# Tuning a nanobody against Cas2, edit by edit

## The starting design and its pose

The starting design was a nanobody (VHH) set against a helix and a neighbouring strand of the CRISPR-associated protein Cas2 from Bacillales. All structures here were predicted, and every outcome was computed from their interfaces rather than measured.

Target sequence, possibly a single domain: MNRVAVITVGKTHSGKTTFAKALERQLANAIVVDQDNHAEILKTYYPVLVPKEGANAIKYALTQTIVDHAVDQTDCHVISCNANRNRQGRLKLLDFYRSKGFTTILVNFDMADELLETRIDQSGRDTSILRTVSSFHDVLKRQQAESIDNPGVTPTPDEADYLIHVANEQQVEAAISDIIIIASRGNGS

Starting nanobody: QVQLQESGGGLVQAGGSLRLSCTTSGFTISEYVMSWFRQAPGEEREFVGEILGRLGPTRYADSVKGRFTISRDNAKNTFYLQMNSLKTEDTAVYYCARRKYVGGGDPEEYYDPWGQGTQVTVSS

Modelled complex:
Amino acid sequence: MNRVAVITVGKTHSGKTTFAKALERQLANAIVVDQDNHAEILKTYYPVLVPKEGANAIKYALTQTIVDHAVDQTDCHVISCNANRNRQGRLKLLDFYRSKGFTTILVNFDMADELLETRIDQSGRDTSILRTVSSFHDVLKRQQAESIDNPGVTPTPDEADYLIHVANEQQVEAAISDIIIIASRGNGS
Amino acid sequence: QVQLQESGGGLVQAGGSLRLSCTTSGFTISEYVMSWFRQAPGEEREFVGEILGRLGPTRYADSVKGRFTISRDNAKNTFYLQMNSLKTEDTAVYYCARRKYVGGGDPEEYYDPWGQGTQVTVSS
């Protein structure tokens, strides 16, 4: 059986979560792994365990526990919904899934910054998961600075088995359709 | 009649570049998985890469990743193989093919039709 690991890359409010939910509904036997959901659980039920400063080690440990179970104990496709804008971390994640026999698909959300600002203004997303900043506008500003300082943020075609670029909402349905084609290559056994 | 025809092959020095074209007729290339294969003398046909779907995602064999790029012009019913940083081991007849069957792997039995092939020779 061929499984796909779909790895999102993009700034906050770029449509990654909407895409991930839509793909989960349309791709049979798939799960979304979204670190923001794990942060929400920790903040809601275990706030004392969340570090005030530094790496959020418990969030990463929780995420890895879920991923390991999905990978080792199920035959699900995995949709890793996160910013994934650090090249070295992204390559390590891709190597992990490839080592487990997954076909890797990067989906890069390349939405214009002005559109992201508008989407944040219209969004009702809960800011309680934010530790170091008080708003998603501040998250976006950090991510914009990262893009200037780190040209490796944008994925290149050699990083994964497939690379899909999504520049607008109209391309989301096409991206999902293409991923379903890719996934069906392994389902034909 | 469904047909594929490669062009753009030739002789090039190592480190050089070539661009191959596959002109198709009788079908819409964006509705299919389209692939490049190559065959060195005495070898079996080897998968090189593919382009598929509405957004044109691509996949490549490990031996060519980072050096080769596949692109597509749907209006011309043509797709391309841009080959950079060529090595002598890239010497082969290059074929374009349409994927006919869904399934895992890239066995040549899954492809129909095939082009006639174009020779690429990389000299040292």

Numbering runs sequentially along each chain and follows no antibody scheme.

The binder's CDR2 loop supplied much of the contact. Its Leu52, Leu55 and Pro57 covered a largely nonpolar target surface that included Tyr162, Ile164, Ala174, Ala175, Ile181 and Ile182. The backbone at binder Arg54 and Leu55 hydrogen-bonded to target Asp178, while binder Glu50 and Arg59 hydrogen-bonded to target Tyr162.

CDR3 met the end of the helix, around target Ser184 and Arg185. That arginine formed salt bridges with binder Glu50 and Asp106, shared a backbone hydrogen bond with binder Gly104, and lay near binder Arg59 and Arg99.

Each mutant was built on the baseline, meaning the best design so far, and compared with it.

## L52K and R54H

With L52K and R54H in CDR2, the modelled interface deteriorated sharply. Leu52 had rested against target Tyr162, Ile181 and Ile182, and Arg54 against target Ala174. The mutant could not be placed reliably. Burying a charged lysine among nonpolar residues was a plausible cost, though the two edits were not separated.

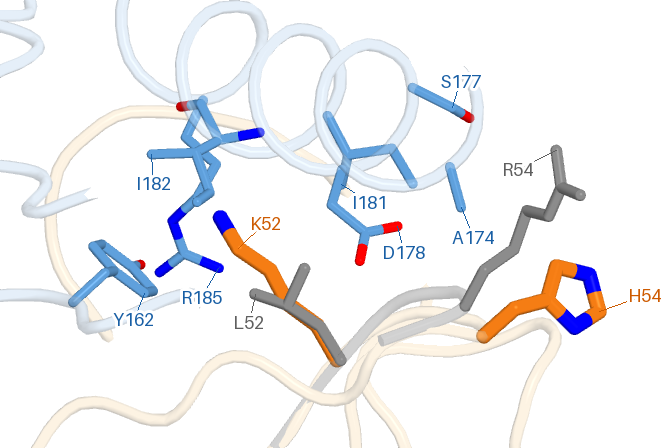
L52K and R54H laid onto the earlier pose near target Tyr162, Asp178, Ile181 and Ile182, with old side chains gray, new ones orange and target residues blue. Dashes in these pictures mark polar contacts in a single prediction; some don't hold up in repeat predictions, and the text doesn't count them.

## L55N and V102D

Pairing L55N in CDR2 with V102D in CDR3 was expected to reduce affinity greatly. Leu55 had nestled among target Ile164, Gln171, Ala174 and Ala175, while Val102 had leaned on target Ser184. No dependable pose emerged. Both edits replaced hydrocarbon with polar groups that are costly to remove from water, so either could have been responsible.

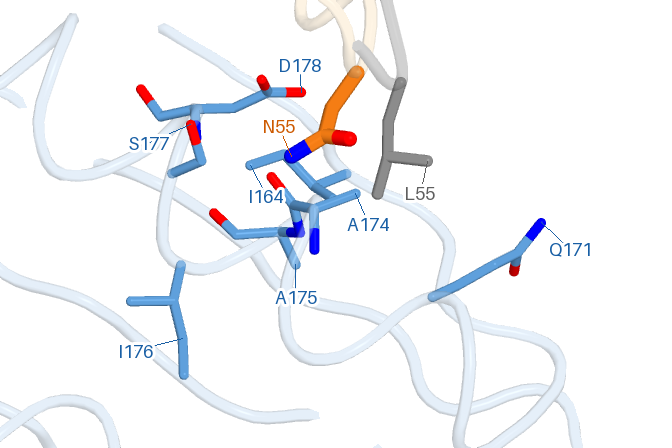
L55N laid onto the earlier pose beside target Ile164, Gln171, Ala174 and Ala175.

## G53Q

G53Q, in CDR2, caused a large deterioration of the modelled interface. Gly53 had only grazed target Asp178 and Ile181, and the mutant's position was uncertain. Glycine fits tight spaces and permits unusual backbone angles, and the loop may have needed either property.

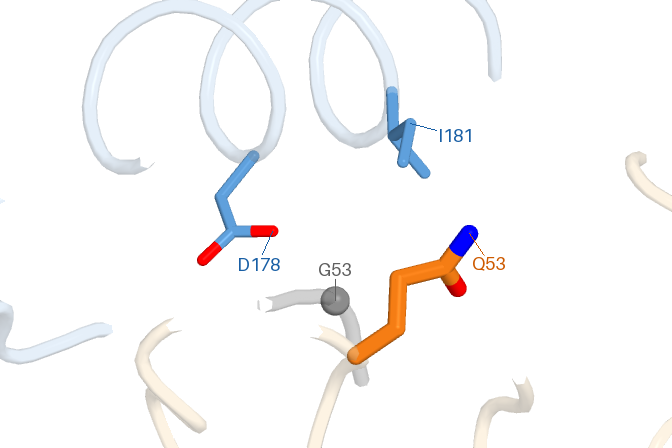
G53Q next to target Asp178 and Ile181.

## D106F

With D106F in CDR3, the modelled interface improved. Asp106 had formed a salt bridge with target Arg185, whereas the phenylalanine only brushed that residue. Elsewhere, binder Arg59 lost its hydrogen bond to target Tyr162 but also no longer lay near the like charge of Arg185. Reduced repulsion may have helped, although the contacts did not clearly explain the gain. D106F entered the baseline.

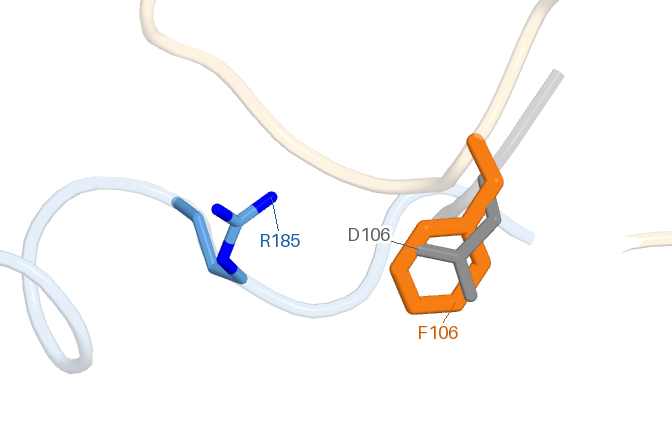
D106F beside target Arg185.

## T58S

The CDR2 edit T58S was expected to reduce affinity severely. Thr58 had made only glancing contact with target Asp161, Tyr162 and Leu163, and the mutant gave no trustworthy pose. Such light contact did not account for the loss. Threonine's branched side chain favors an extended backbone and may have steadied this stretch.

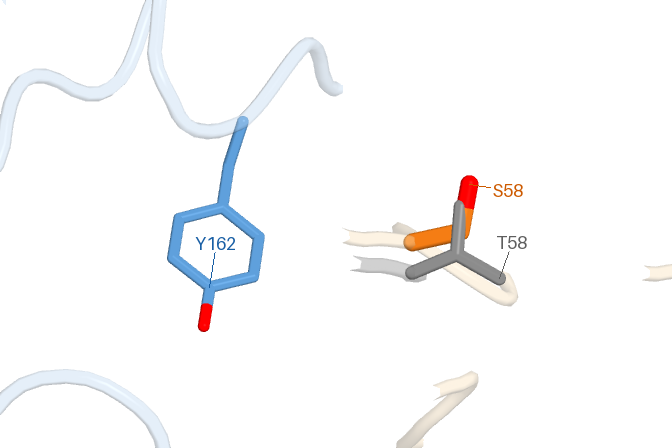
T58S near target Tyr162.

## R54E and P57L

When CDR2 received R54E and P57L, the modelled interface deteriorated markedly. Glu54 kept the arginine's contact with target Ala174 and its backbone hydrogen bond to Asp178. Leu57 still touched target Ile164 and Asp178 but lost the proline's contact with Tyr162.

Nearby, binder Leu52 parted from target Ile181, and binder Arg59 again approached target Arg185. Losing the rigid proline may have shifted the loop, or a negative charge near Asp178 may have been unfavorable.

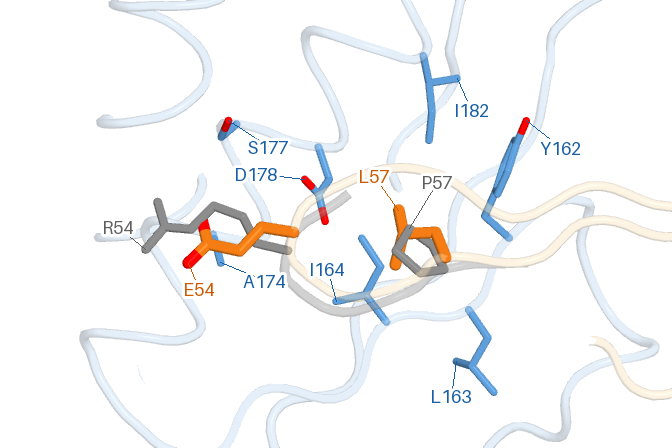
R54E and P57L with target Tyr162, Ile164, Ala174 and Asp178.

## V33A and L55P

V33A in CDR1, together with L55P in CDR2, was expected to reduce affinity steeply. Val33 had sat at the fringe of target Ile181 and Arg185, while Leu55 had both packed against the helix and hydrogen-bonded to target Asp178. The mutant had no well-defined placement. Proline cannot donate a backbone hydrogen bond, making L55P a reasonable suspect, though V33A could have contributed.

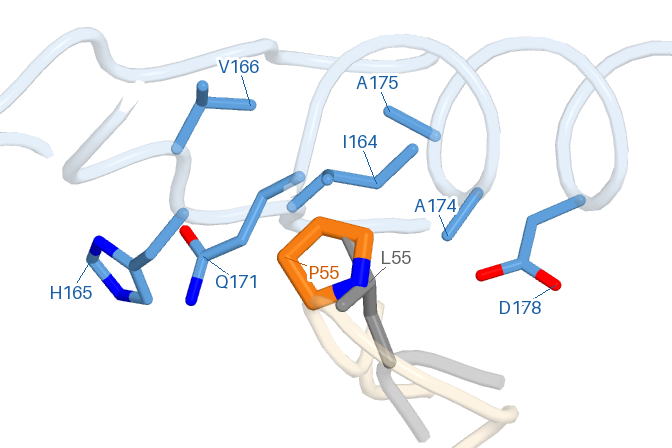
L55P among target Ile164, Gln171, Ala174, Ala175 and Asp178.

## G53R and G103Q

Combining G53R in CDR2 with G103Q in CDR3 made the modelled interface deteriorate greatly. Gly53 had skimmed target Asp178 and Ile181, and Gly103 had skimmed target Ser184 through Gly186. An arginine might in principle pair with Asp178, yet no convincing complex was predicted. Added bulk or lost flexibility in either loop could have been the cause.

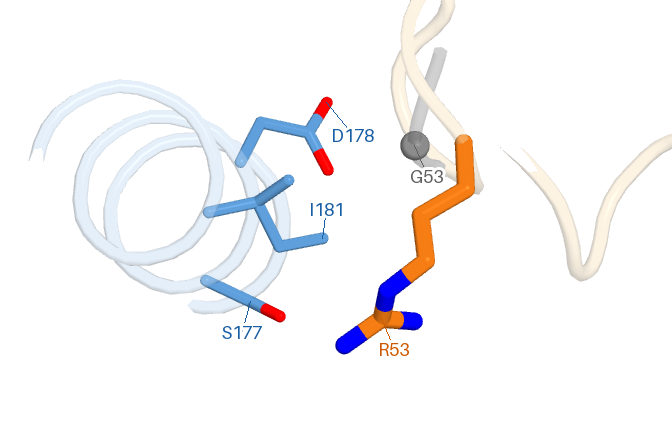
G53R laid onto the earlier pose by target Ser177, Asp178 and Ile181.

## G53K

On its own, G53K was expected to reduce affinity drastically. The glycine's faint contacts with target Asp178 and Ile181 again gave way to an unresolved pose. Since neutral glutamine and positive lysine fared alike, size or backbone shape probably mattered more than charge.

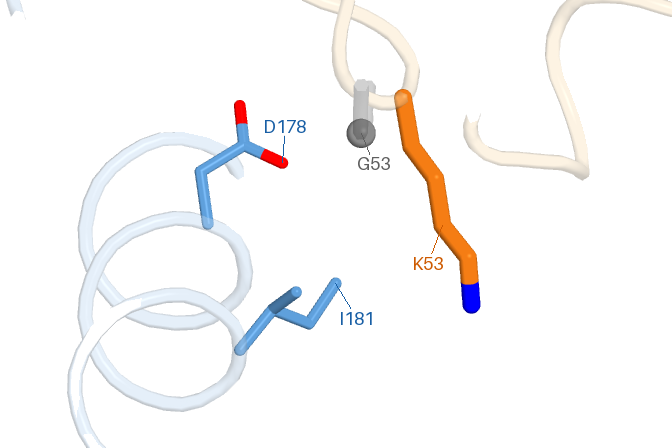
G53K alongside target Asp178 and Ile181.

## R54M and P57R

After R54M and P57R in CDR2, the modelled interface deteriorated severely. Arg54 had contacted target Ala174 and Asp178, and Pro57 had lain against target Tyr162, Ile164 and Asp178. The mutant's pose was too uncertain to interpret. Both mutants lacking Pro57 fared poorly, suggesting that its compact ring mattered, but each also changed position 54.

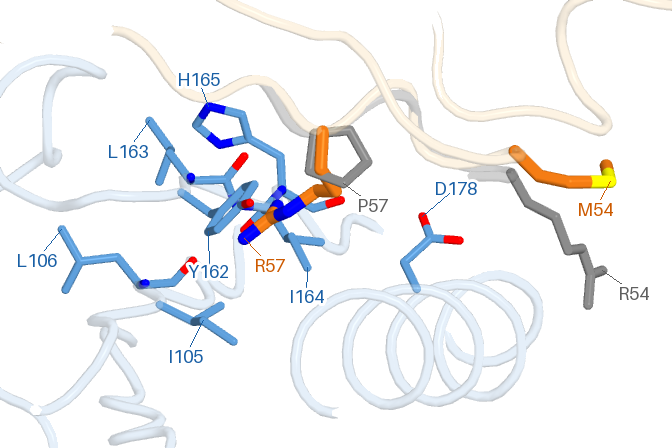
R54M and P57R laid onto the earlier pose near target Tyr162, Ile164 and Asp178.

## T58F

T58F made the modelled interface deteriorate badly. Threonine had lightly touched the target around Tyr162, and the mutant could not be positioned with confidence. With both a smaller and a larger replacement doing poorly, threonine's shape likely suited the binder's own local structure.

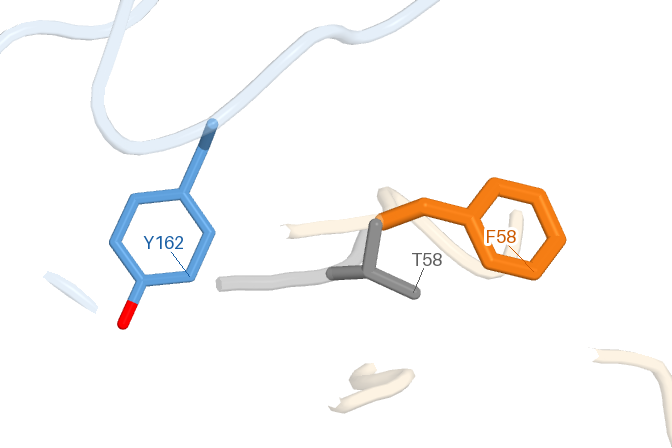
T58F close to target Tyr162.

## G56F

G56F, also in CDR2, was expected to reduce affinity by a wide margin. Gly56 had scarcely reached target Asp178, and no reliable pose was available for the mutant. Lying between binder Leu55 and Pro57, the glycine may have allowed a turn that presented both to the target.

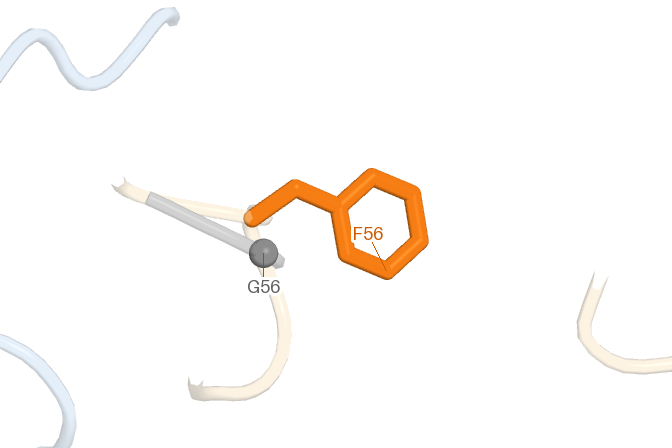
G56F, with no target residue close enough to be drawn.

## E50W

With E50W in CDR2, the modelled interface deteriorated heavily. Tryptophan kept a hydrogen bond to target Tyr162 but could not replace the glutamate's salt bridge with target Arg185. That arginine also lost its packing with binder Arg99 and its backbone hydrogen bond with binder Gly104, although binder Lys65 gained contact with target Asp158. Glu50 may therefore have held Arg185 where CDR3 could reach it.

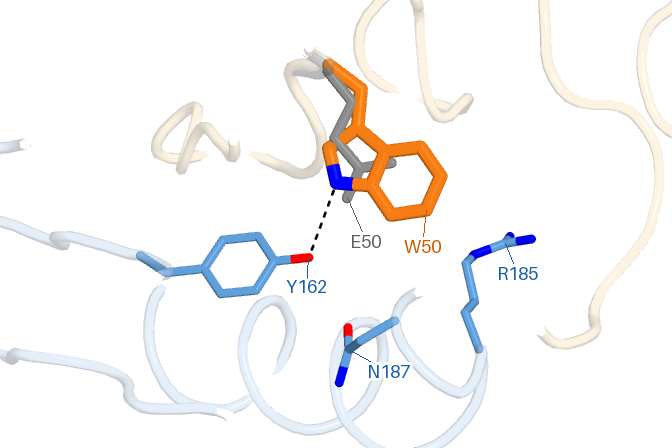
E50W with target Tyr162, Arg185 and Asn187.

## R54K and P107H

Together, R54K in CDR2 and P107H in CDR3 were expected to enhance affinity. Lys54 preserved the positive charge, the packing against target Ala174 and the backbone hydrogen bond to target Asp178. Neither proline nor histidine at 107 touched the target consistently. The contacts did not explain the gain, and neither edit could be credited alone. Both joined the baseline.

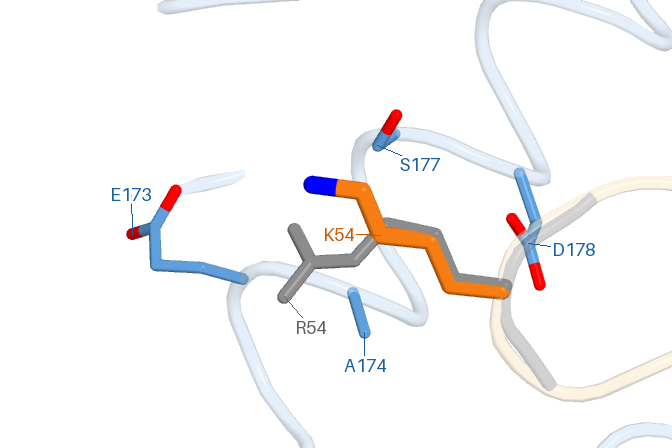
R54K beside target Glu173, Ala174, Ser177 and Asp178.

## R99L

R99L, in CDR3, improved the modelled interface. Arg99 had pressed against target Arg185, bringing two positive charges together. Leucine kept the packing without the charge, which probably relieved repulsion. Binder Val102 also gained contact with target Ile181, and the backbone at binder Gly104 and Gly105 made new hydrogen bonds to Arg185. The edit was carried forward.

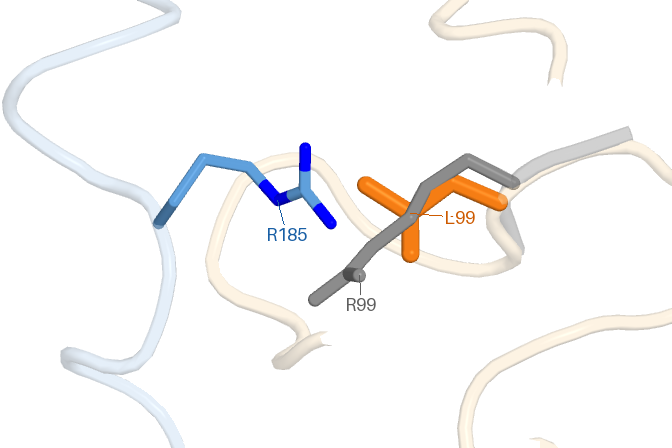
R99L against target Arg185.

## V33E

The CDR1 edit V33E was expected to reduce affinity sharply. Where valine had only grazed target Ile181 and Arg185, glutamate packed against Ile181 and came near the like charge of target Asp178, a likely source of repulsion. Binder Leu52 lost contact with Ile181, and hydrogen bonds from binder Lys65 to target Ala160 and binder Gly104 to target Arg185 disappeared.

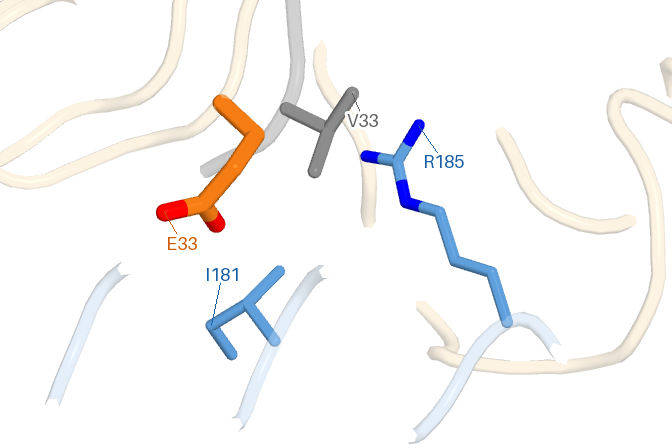
V33E near target Ile181 and Arg185.

## G104L

Following G104L in CDR3, the modelled interface deteriorated greatly. The glycine's backbone had hydrogen-bonded to target Arg185 and Gly186, whereas leucine merely brushed target Asn2, Ser184 and Arg185. Binder Val102 shifted its packing from target Ile181 to Arg185, and binder Gly105 now bonded to that arginine's backbone instead. The loop probably needed glycine to fit closely around the helix end.

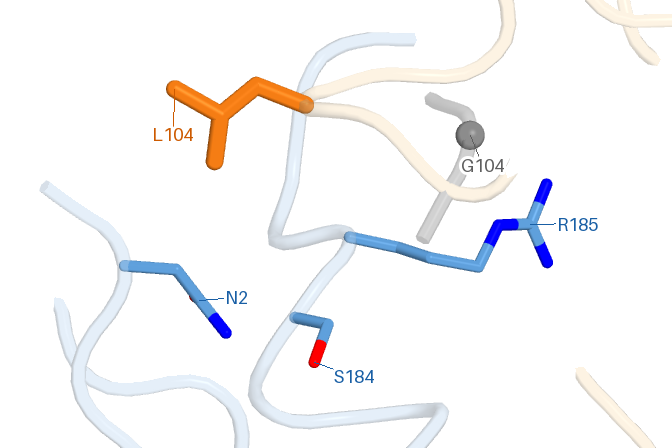
G104L, with the old binder laid onto the new pose, near target Asn2, Ser184 and Arg185.

## The resulting design

The best design carried R54K, R99L, D106F and P107H. Its interface was predicted with confidence and ranked far above that of the starting design.

Final nanobody: QVQLQESGGGLVQAGGSLRLSCTTSGFTISEYVMSWFRQAPGEEREFVGEILGKLGPTRYADSVKGRFTISRDNAKNTFYLQMNSLKTEDTAVYYCARLKYVGGGFHEEYYDPWGQGTQVTVSS

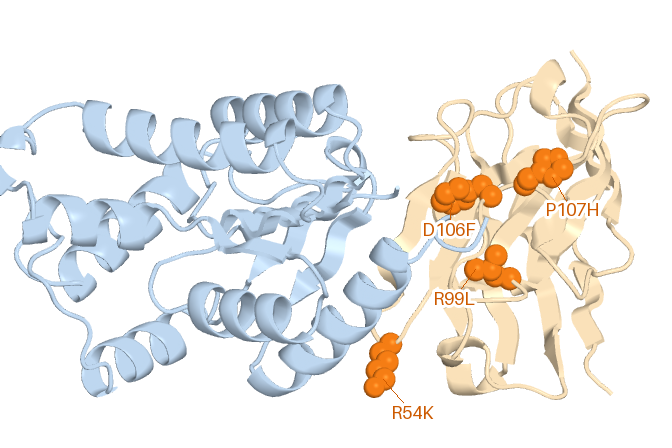
The whole final complex, with the target pale blue, the binder pale orange and the side chains that differ from the start as orange spheres.

## What this target wants from a binder

The predictions favor a CDR2 that lays nonpolar Leu52, Leu55 and Pro57 across the target's helix and strand, with backbone hydrogen bonds from positions 54 and 55 to target Asp178. Lysine or arginine suited position 54. Binder Gly53, Gly56 and Thr58 are best kept despite their light contacts, probably because they shape the loop.

Around target Arg185, the predictions favor a salt bridge from binder Glu50, uncharged packing from Leu99 and Phe106, and backbone hydrogen bonds from the CDR3 glycines, notably Gly104. They argue against positive charge at binder position 99, negative charge at 33, bulk in place of the loop glycines and, less certainly, polar side chains on the nonpolar patch.